Interviewer: The target is an antibiotic biosynthesis monooxygenase from Chloroflexota: MAVKVIMERTVSSDNQGELAELLKELRARAIRQPGYVSGETLFSVDRPGAHLVISTWESLRDWKNWEKSPERTELVGKVEALLSEPSKVTVFATTPRAIAEGV

The starting design is a 92-residue minibinder: MSKNLEVEVKKTDKGIELIAKYKDEKEEVAFWFWYGGDPDSVLVDYDGSSGRIEFKDFDKYVKSKGYDEKISKLYKELFEVFKKVVEEELKK

Structure prediction before any mutation:
């Protein structure tokens, strides 16, 4: 079951360059992971420094394997240190489990 | 294109990668291509917009994104370079 992972981040203006480099590295690793399908990075027009990453994975398990990997954990730790507020990560399925079983 | 564009190709036992960085006075963007796991697919990324596609679907993929003409042309040129590199490696 495919999932979409939505990650919201806000960087301070002082850290934008360093964050951009870390996010490029993080994305380069993520796209090579088993189950990666696609991704978009979007920037807020209303909130300076705010951006949104929407990624699609073939399964929740594939996302969870990447999310918990030492490779991601190390890079995310560096990213979080540069943010003005903690990242917000939300995962959506294409079909509700209970409803999909009944439909 | 040549003075504002840096291109690097890496070949390893895990796969083939092309990284291109374009920079001028107004913008700095990157392109990324990867082939290494599935013989009929390629991973492509333009400035954070990425997808896993078949080689034959690249034009349709880029068209669906609605990038401006300059970016679309550069992306296609880099894709053709990457595709040729992969084809040459597969002959070995």
């Amino acid at each position: 079951m495919a999932v979409k992972v939505i990650m919201e981040r806000t960087v301070s203006s002082d850290n934008q360059g360093e964050l951009a480099e870390l996010l490029k590295e993080l994305r380069a690793r993520a796209i090579r992971q088993p189950g990666y399908v696609s991704g978009e990075t979007l920037f807020s027009v209303d909130r300076p420094g705010a951006h949104l990453v929407i990624s699609t994975w073939e399964s929740l398990r594939d996302w969870k394997n990447w999310e918990k990997s030492p490779e991601r954990t190390e890079l995310v730790g560096k990213v979080e240190a540069l943010l003005s507020e903690p990242s917000k990560v939300t995962v959506f399925a294409t079909t509700p489990r209970a409803i999909a079983e009944g439909v | 294109m040549s003075k504002n564009l840096e291109v690097e190709v890496k070949k390893t036992d895990k796969g083939i990668e092309l990284i291109a960085k374009y920079k001028d006075e107004k913008e700095e963007v990157a392109f990324w291509f990867w082939y290494g796991g599935d013989p009929d697919s390629v991973l492509v990324d333009y400035d954070g917009s990425s997808g896993r596609i078949e080689f034959k679907d690249f034009d349709k993929y880029v068209k669906s994104k609605g990038y401006d003409e300059k970016i679309s042309k550069l992306y296609k040129e880099l894709f053709e370079v990457f595709k040729k590199v992969v084809e040459e490696e597969l002959k070995k």

How does it sit?

Designer: Its fifth strand pairs with a target strand, binder S50 and R52 making backbone hydrogen bonds to target G39 and V37. Binder W32 and W34 lean against a target helix, while E17, D45 and K65 form salt bridges to target R32, R27 and E40. All structures and binding changes here are computed predictions, not observations.

Interviewer: What does the binder substitution S49K do?

Designer: S49 hydrogen-bonds to target E40. With lysine, predicted affinity decreases, and no reliable pose emerges. The short hydroxyl may fit better than a long, positive side chain.

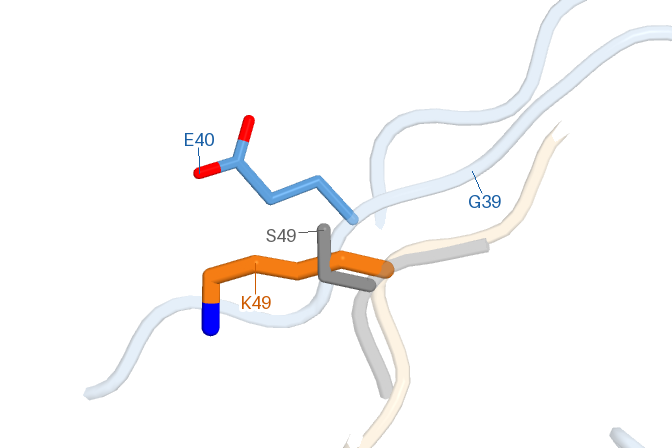
S49K beside target G39 and E40, with the old side chain gray, the new one orange and target residues blue. Each close-up shows one of several predicted models, with close polar atoms joined by dashes; the text follows the consensus of the predictions, so the two can differ.

Interviewer: And W32Y?

Designer: Binder W32, on the third strand, rests against target I31 and R32. Predicted affinity increases, making this candidate the working design. Tyrosine contacts target A28 and I31 and hydrogen-bonds to R32, so its polar-tipped ring seems to suit this partly charged patch.

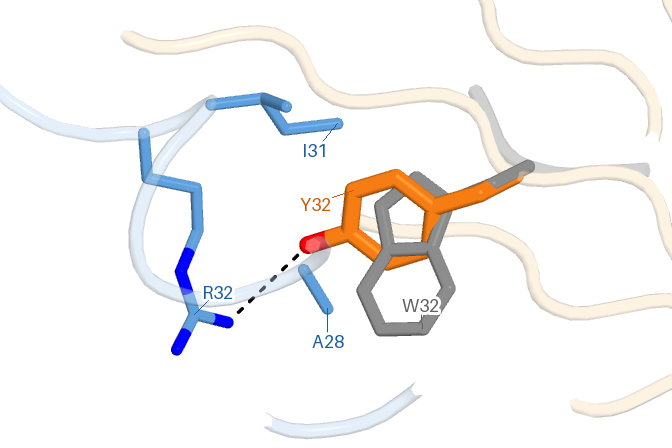
W32Y with target A28, I31 and R32.

Interviewer: What about E17L?

Designer: E17 reaches from the second strand to pair with target R32. Leucine is expected to reduce affinity sharply. The model cannot place the binder confidently, probably because that salt bridge is gone.

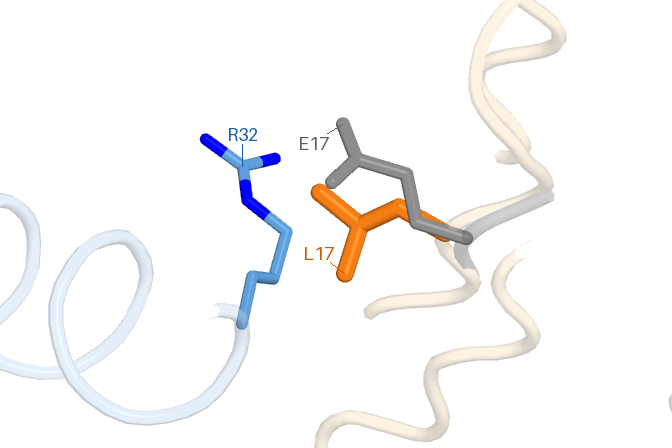
E17L laid onto the earlier pose, beside target R32.

Interviewer: How does A30E/G51A fare?

Designer: Binder A30 has no steady contact, and G51 only grazes target V37 and S38. This candidate is more likely to bind, by the model, and both substitutions are kept. E30 gains a salt bridge to target K24, while A51 still grazes the same residues. The bridge is a plausible cause, but neither change is tested alone.

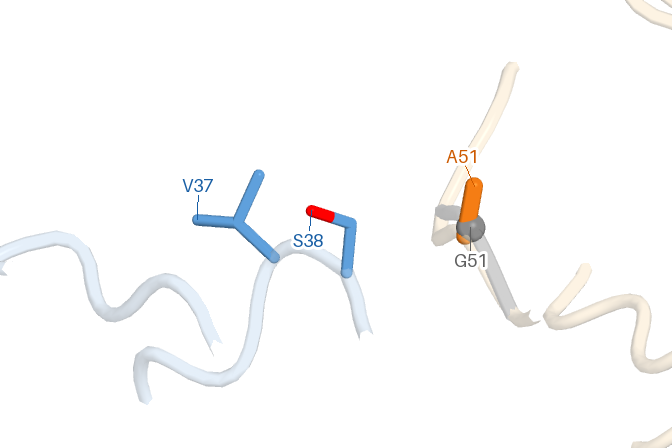
G51A with target V37 and S38.

Interviewer: And W34Y/S50P?

Designer: Binder W34 lies against target R32, and S50 hydrogen-bonds to target Y36 and G39. Predicted affinity decreases greatly, with no dependable pose. Proline could disrupt the strand pairing, though this candidate cannot separate the two effects.

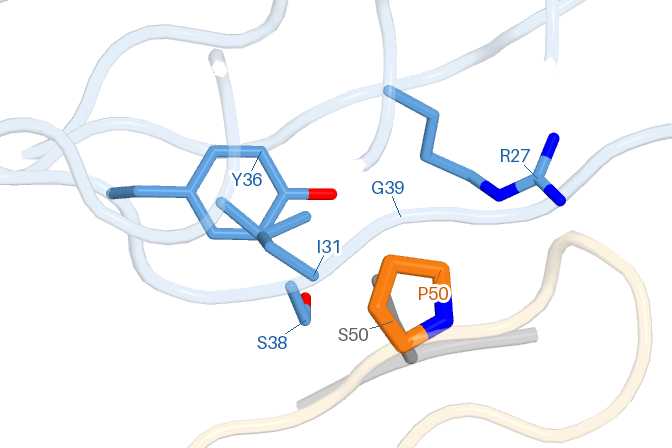
S50P among target R27, I31, Y36, S38 and G39.

Interviewer: What happens with W34E?

Designer: This replaces the ring covering target R32. The candidate is far less likely to bind, by the model, and its placement is uncertain. An opposite charge apparently cannot replace a broad aromatic face against that arginine.

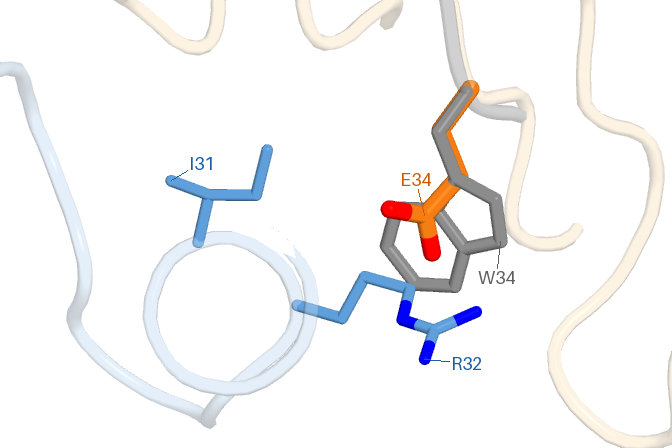
W34E laid onto the earlier pose, near target I31 and R32.

Interviewer: And R52M?

Designer: Binder R52 hydrogen-bonds to the backbone of target Y36 and V37. Methionine is expected to reduce affinity greatly, and no convincing complex forms. Its side chain cannot donate hydrogen bonds, which may loosen this end of the strand.

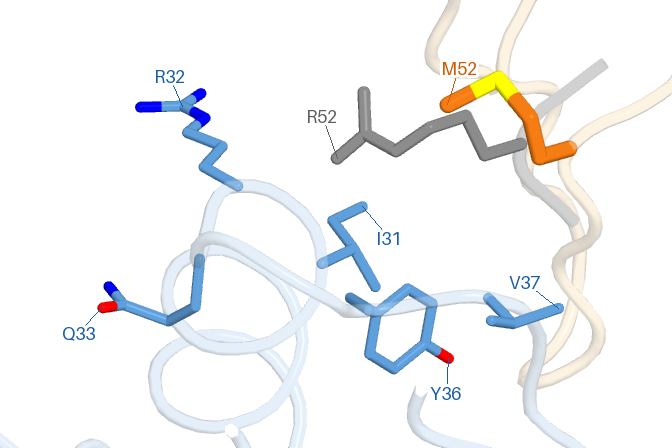
R52M near target I31, R32, Y36 and V37.

Interviewer: What about G48N/K65M?

Designer: Binder G48, in a loop, bonds backbone to backbone with target T41, and K65, on the helix, pairs with target E40. Predicted affinity decreases. N48 keeps its bond and adds packing against T41, but target E40 loses both the salt bridge and its hydrogen bond from binder S49. Those losses may be responsible, though the substitutions are not separated.

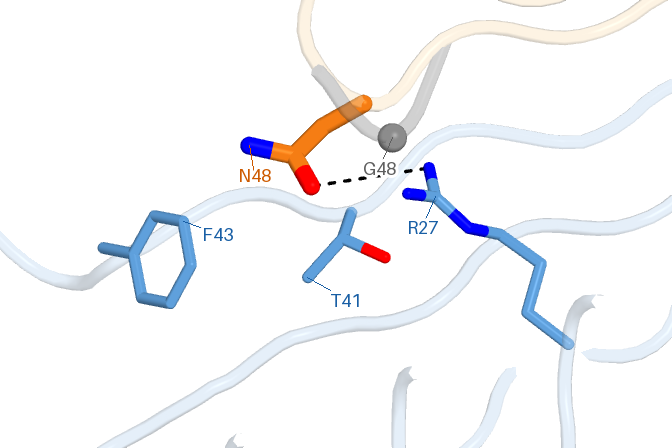
G48N with target R27, T41 and F43.

Interviewer: And G48T/S50L?

Designer: Both original residues bond to the target strand, at T41 and G39. Predicted affinity decreases steeply, leaving no trustworthy pose. Added bulk or the missing serine hydroxyl could be the cause.

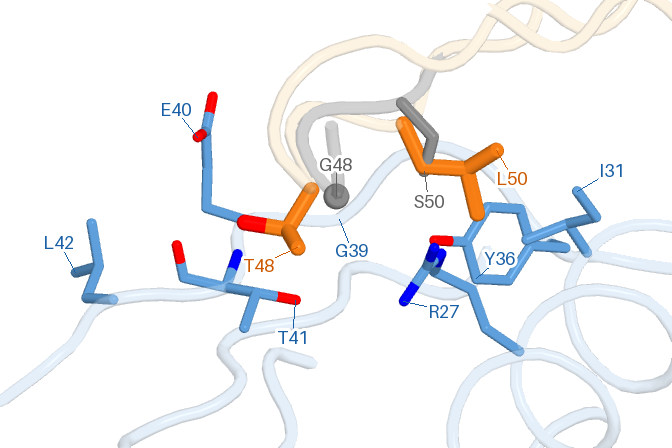
G48T/S50L laid onto the earlier pose, near target Y36, G39, E40 and T41.

Interviewer: How about L43V/G48S?

Designer: Binder L43, on the fourth strand, touches target I31 and Y36, while G48 bonds to T41. The pair is expected to reduce affinity. V43 keeps only the I31 contact, and S48 retains its bond and rests against T41. Either change could be responsible.

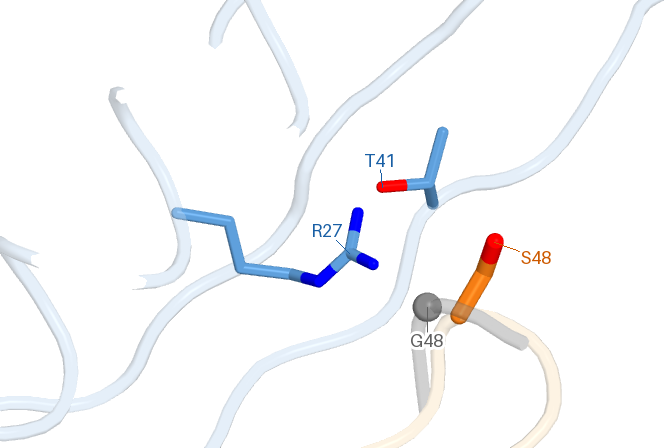
G48S with target R27 and T41.

Interviewer: And W34Q?

Designer: Again the tryptophan against target R32 is replaced. Predicted affinity decreases. Q34 makes no lasting contact, although binder Y32 now leans on target R32. As with glutamate, the lost ring surface probably matters.

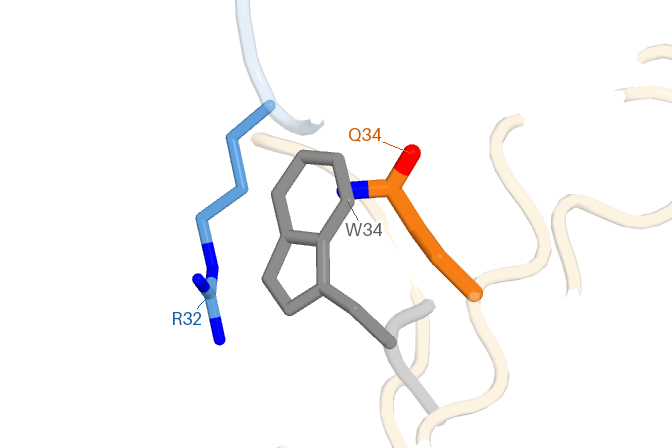
W34Q beside target R32.

Interviewer: What does Y32W do?

Designer: In the working design, binder Y32 sits against target I31. Restoring tryptophan makes binding less likely, by the model. It touches both I31 and R32 on the target, so packing alone does not explain this, but the result agrees with the earlier preference for tyrosine.

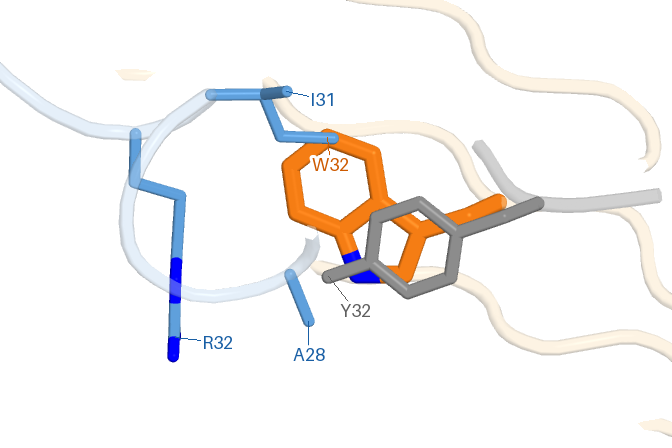
Y32W with target A28, I31 and R32.

Interviewer: And S50P alone?

Designer: The serine hydrogen-bonds to target Y36 and G39. Predicted affinity decreases sharply, and the pose is unresolved even with binder W34 intact. Proline lacks both the hydroxyl and the backbone NH, so it likely breaks the strand pairing.

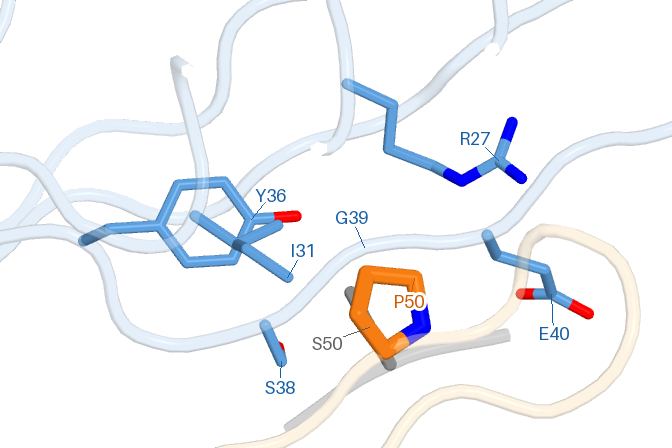
S50P near target Y36, S38, G39 and E40.

Interviewer: What about L43S?

Designer: The leucine contacts target I31 and Y36. Serine is expected to enhance affinity greatly, and it joins the working design. S43 only brushes I31, while binder Y32 gains packing against target A28. A small, polar residue may let the surfaces settle together, but the contacts do not readily explain so large a gain.

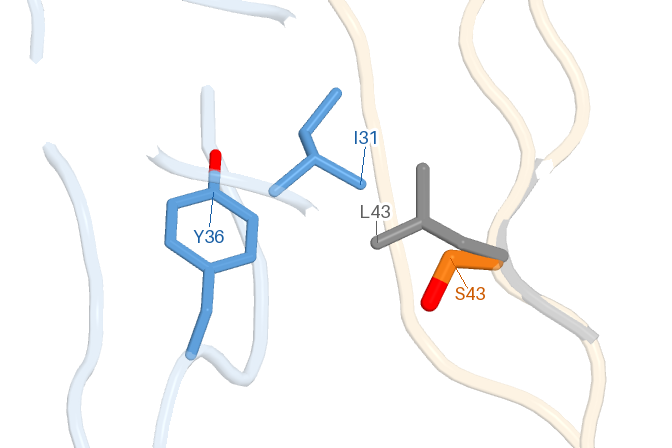
L43S with target I31 and Y36.

Interviewer: And D45W?

Designer: Binder D45, on the fourth strand, forms a salt bridge with target R27 and touches I31. Predicted affinity decreases. Tryptophan contacts both but cannot pair charges. Binder G48 also loses a hydrogen bond to target T41, and binder K21 comes near the like-charged target K24, suggesting that the bulk shifts the fit.

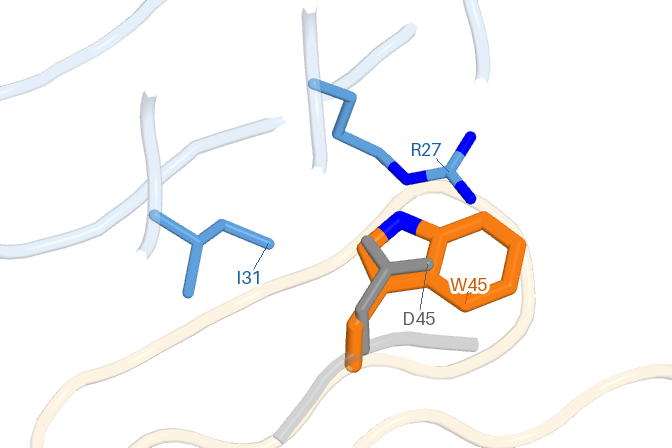
D45W with target R27 and I31.

Interviewer: How does R52E fare?

Designer: Besides its bonds to target Y36 and V37, binder R52 now has a salt bridge to target E58. By the model, this candidate is much less likely to bind. Glutamate keeps only the V37 backbone bond and sits close to E58, which probably repels it.

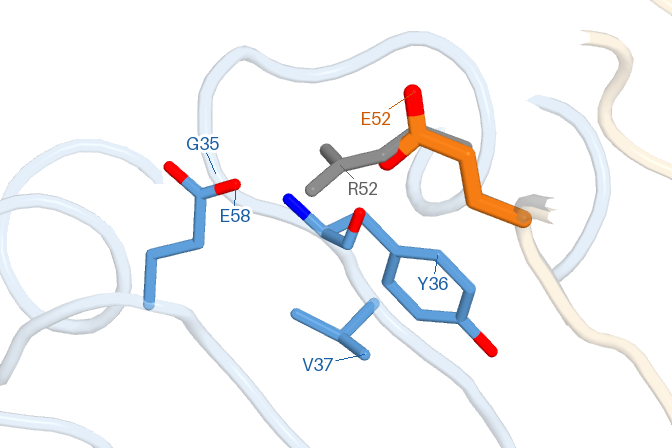
R52E with target G35, Y36, V37 and E58.

Interviewer: And T12S?

Designer: T12, on the binder's first strand, has no steady target contact. Predicted affinity is essentially unchanged, and threonine stays. Serine makes no steady contact either, presumably why it matters little.

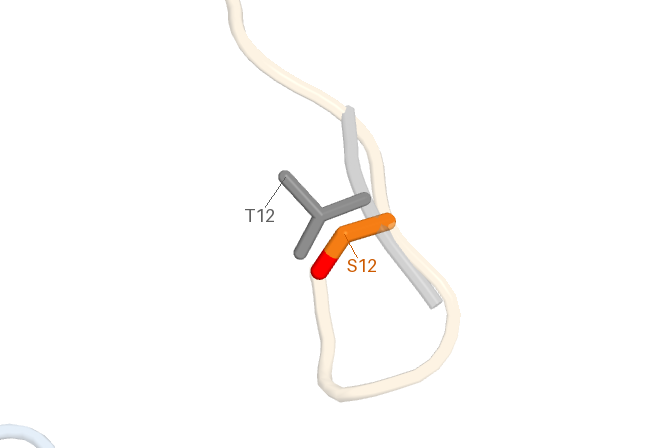
T12S, with no target residue close enough to draw.

Interviewer: What about D45G?

Designer: This removes the side chain meeting target R27 and I31. It is expected to reduce affinity. Glycine holds neither, and binder S50 loses a hydrogen bond to the backbone of target G39. Together with D45W, this suggests the negative charge matters.

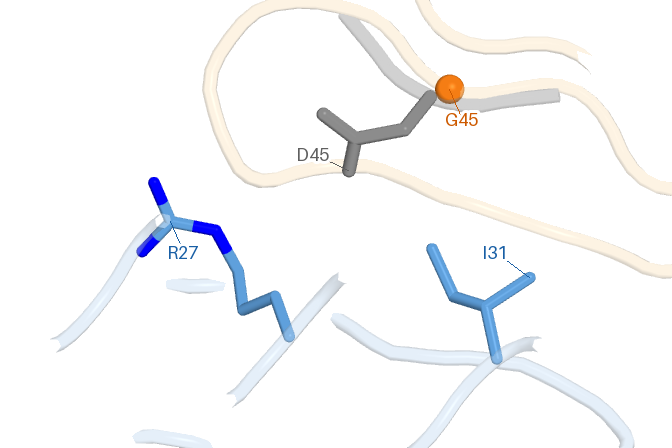
D45G with target R27 and I31.

Interviewer: And D40L/S50I?

Designer: Binder D40, in a loop, has no regular target partner, while S50 touches target I31 and bonds to Y36 and G39. Predicted affinity decreases greatly. L40 remains unengaged. I50 keeps the backbone pairing and contacts target R27, I31, Y36 and G39, but loses the hydroxyl's bonds. That loss is the likelier cause, though it is not isolated.

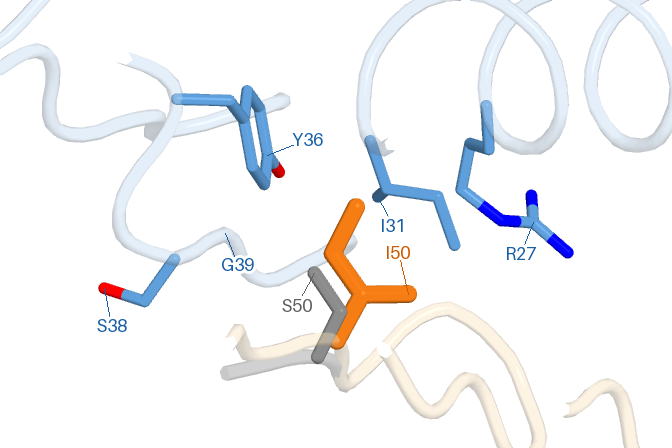
S50I among target R27, I31, Y36, S38 and G39.

Interviewer: Which design is best overall?

Designer: The one carrying A30E/W32Y/L43S/G51A, whose predicted affinity is far above the starting design's and whose interface is confidently modelled: MSKNLEVEVKKTDKGIELIAKYKDEKEEVEFYFWYGGDPDSVSVDYDGSSARIEFKDFDKYVKSKGYDEKISKLYKELFEVFKKVVEEELKK

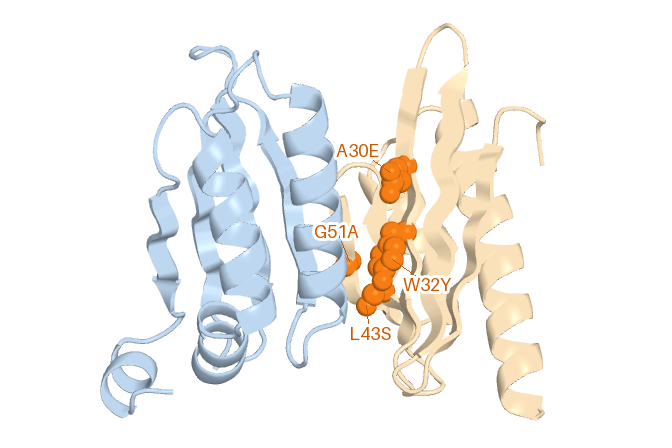
The final complex, with the target pale blue, the binder pale orange and side chains that differ from the start as orange spheres.

Interviewer: What does this target want from a binder?

Designer: The predictions favor backbone pairing with target V37, G39 and T41, supported by polar binder side chains: serine at 49 for target E40, serine at 50 for Y36 and G39, and arginine at 52 for the Y36 backbone and E58. Along the target helix, they favor binder tyrosine at 32 and tryptophan at 34, a small serine at 43, and acids at 17 and 45 facing target R32 and R27. Binder E30 and K65 add salt bridges to target K24 and E40, though their contributions, like those of binder G48 and A51, are never isolated.

They argue against proline at binder position 50, and probably bulky hydrophobic residues there too. They also disfavor losing the ring at 34, placing an acid beside target E58, and trading salt bridges for hydrophobic bulk.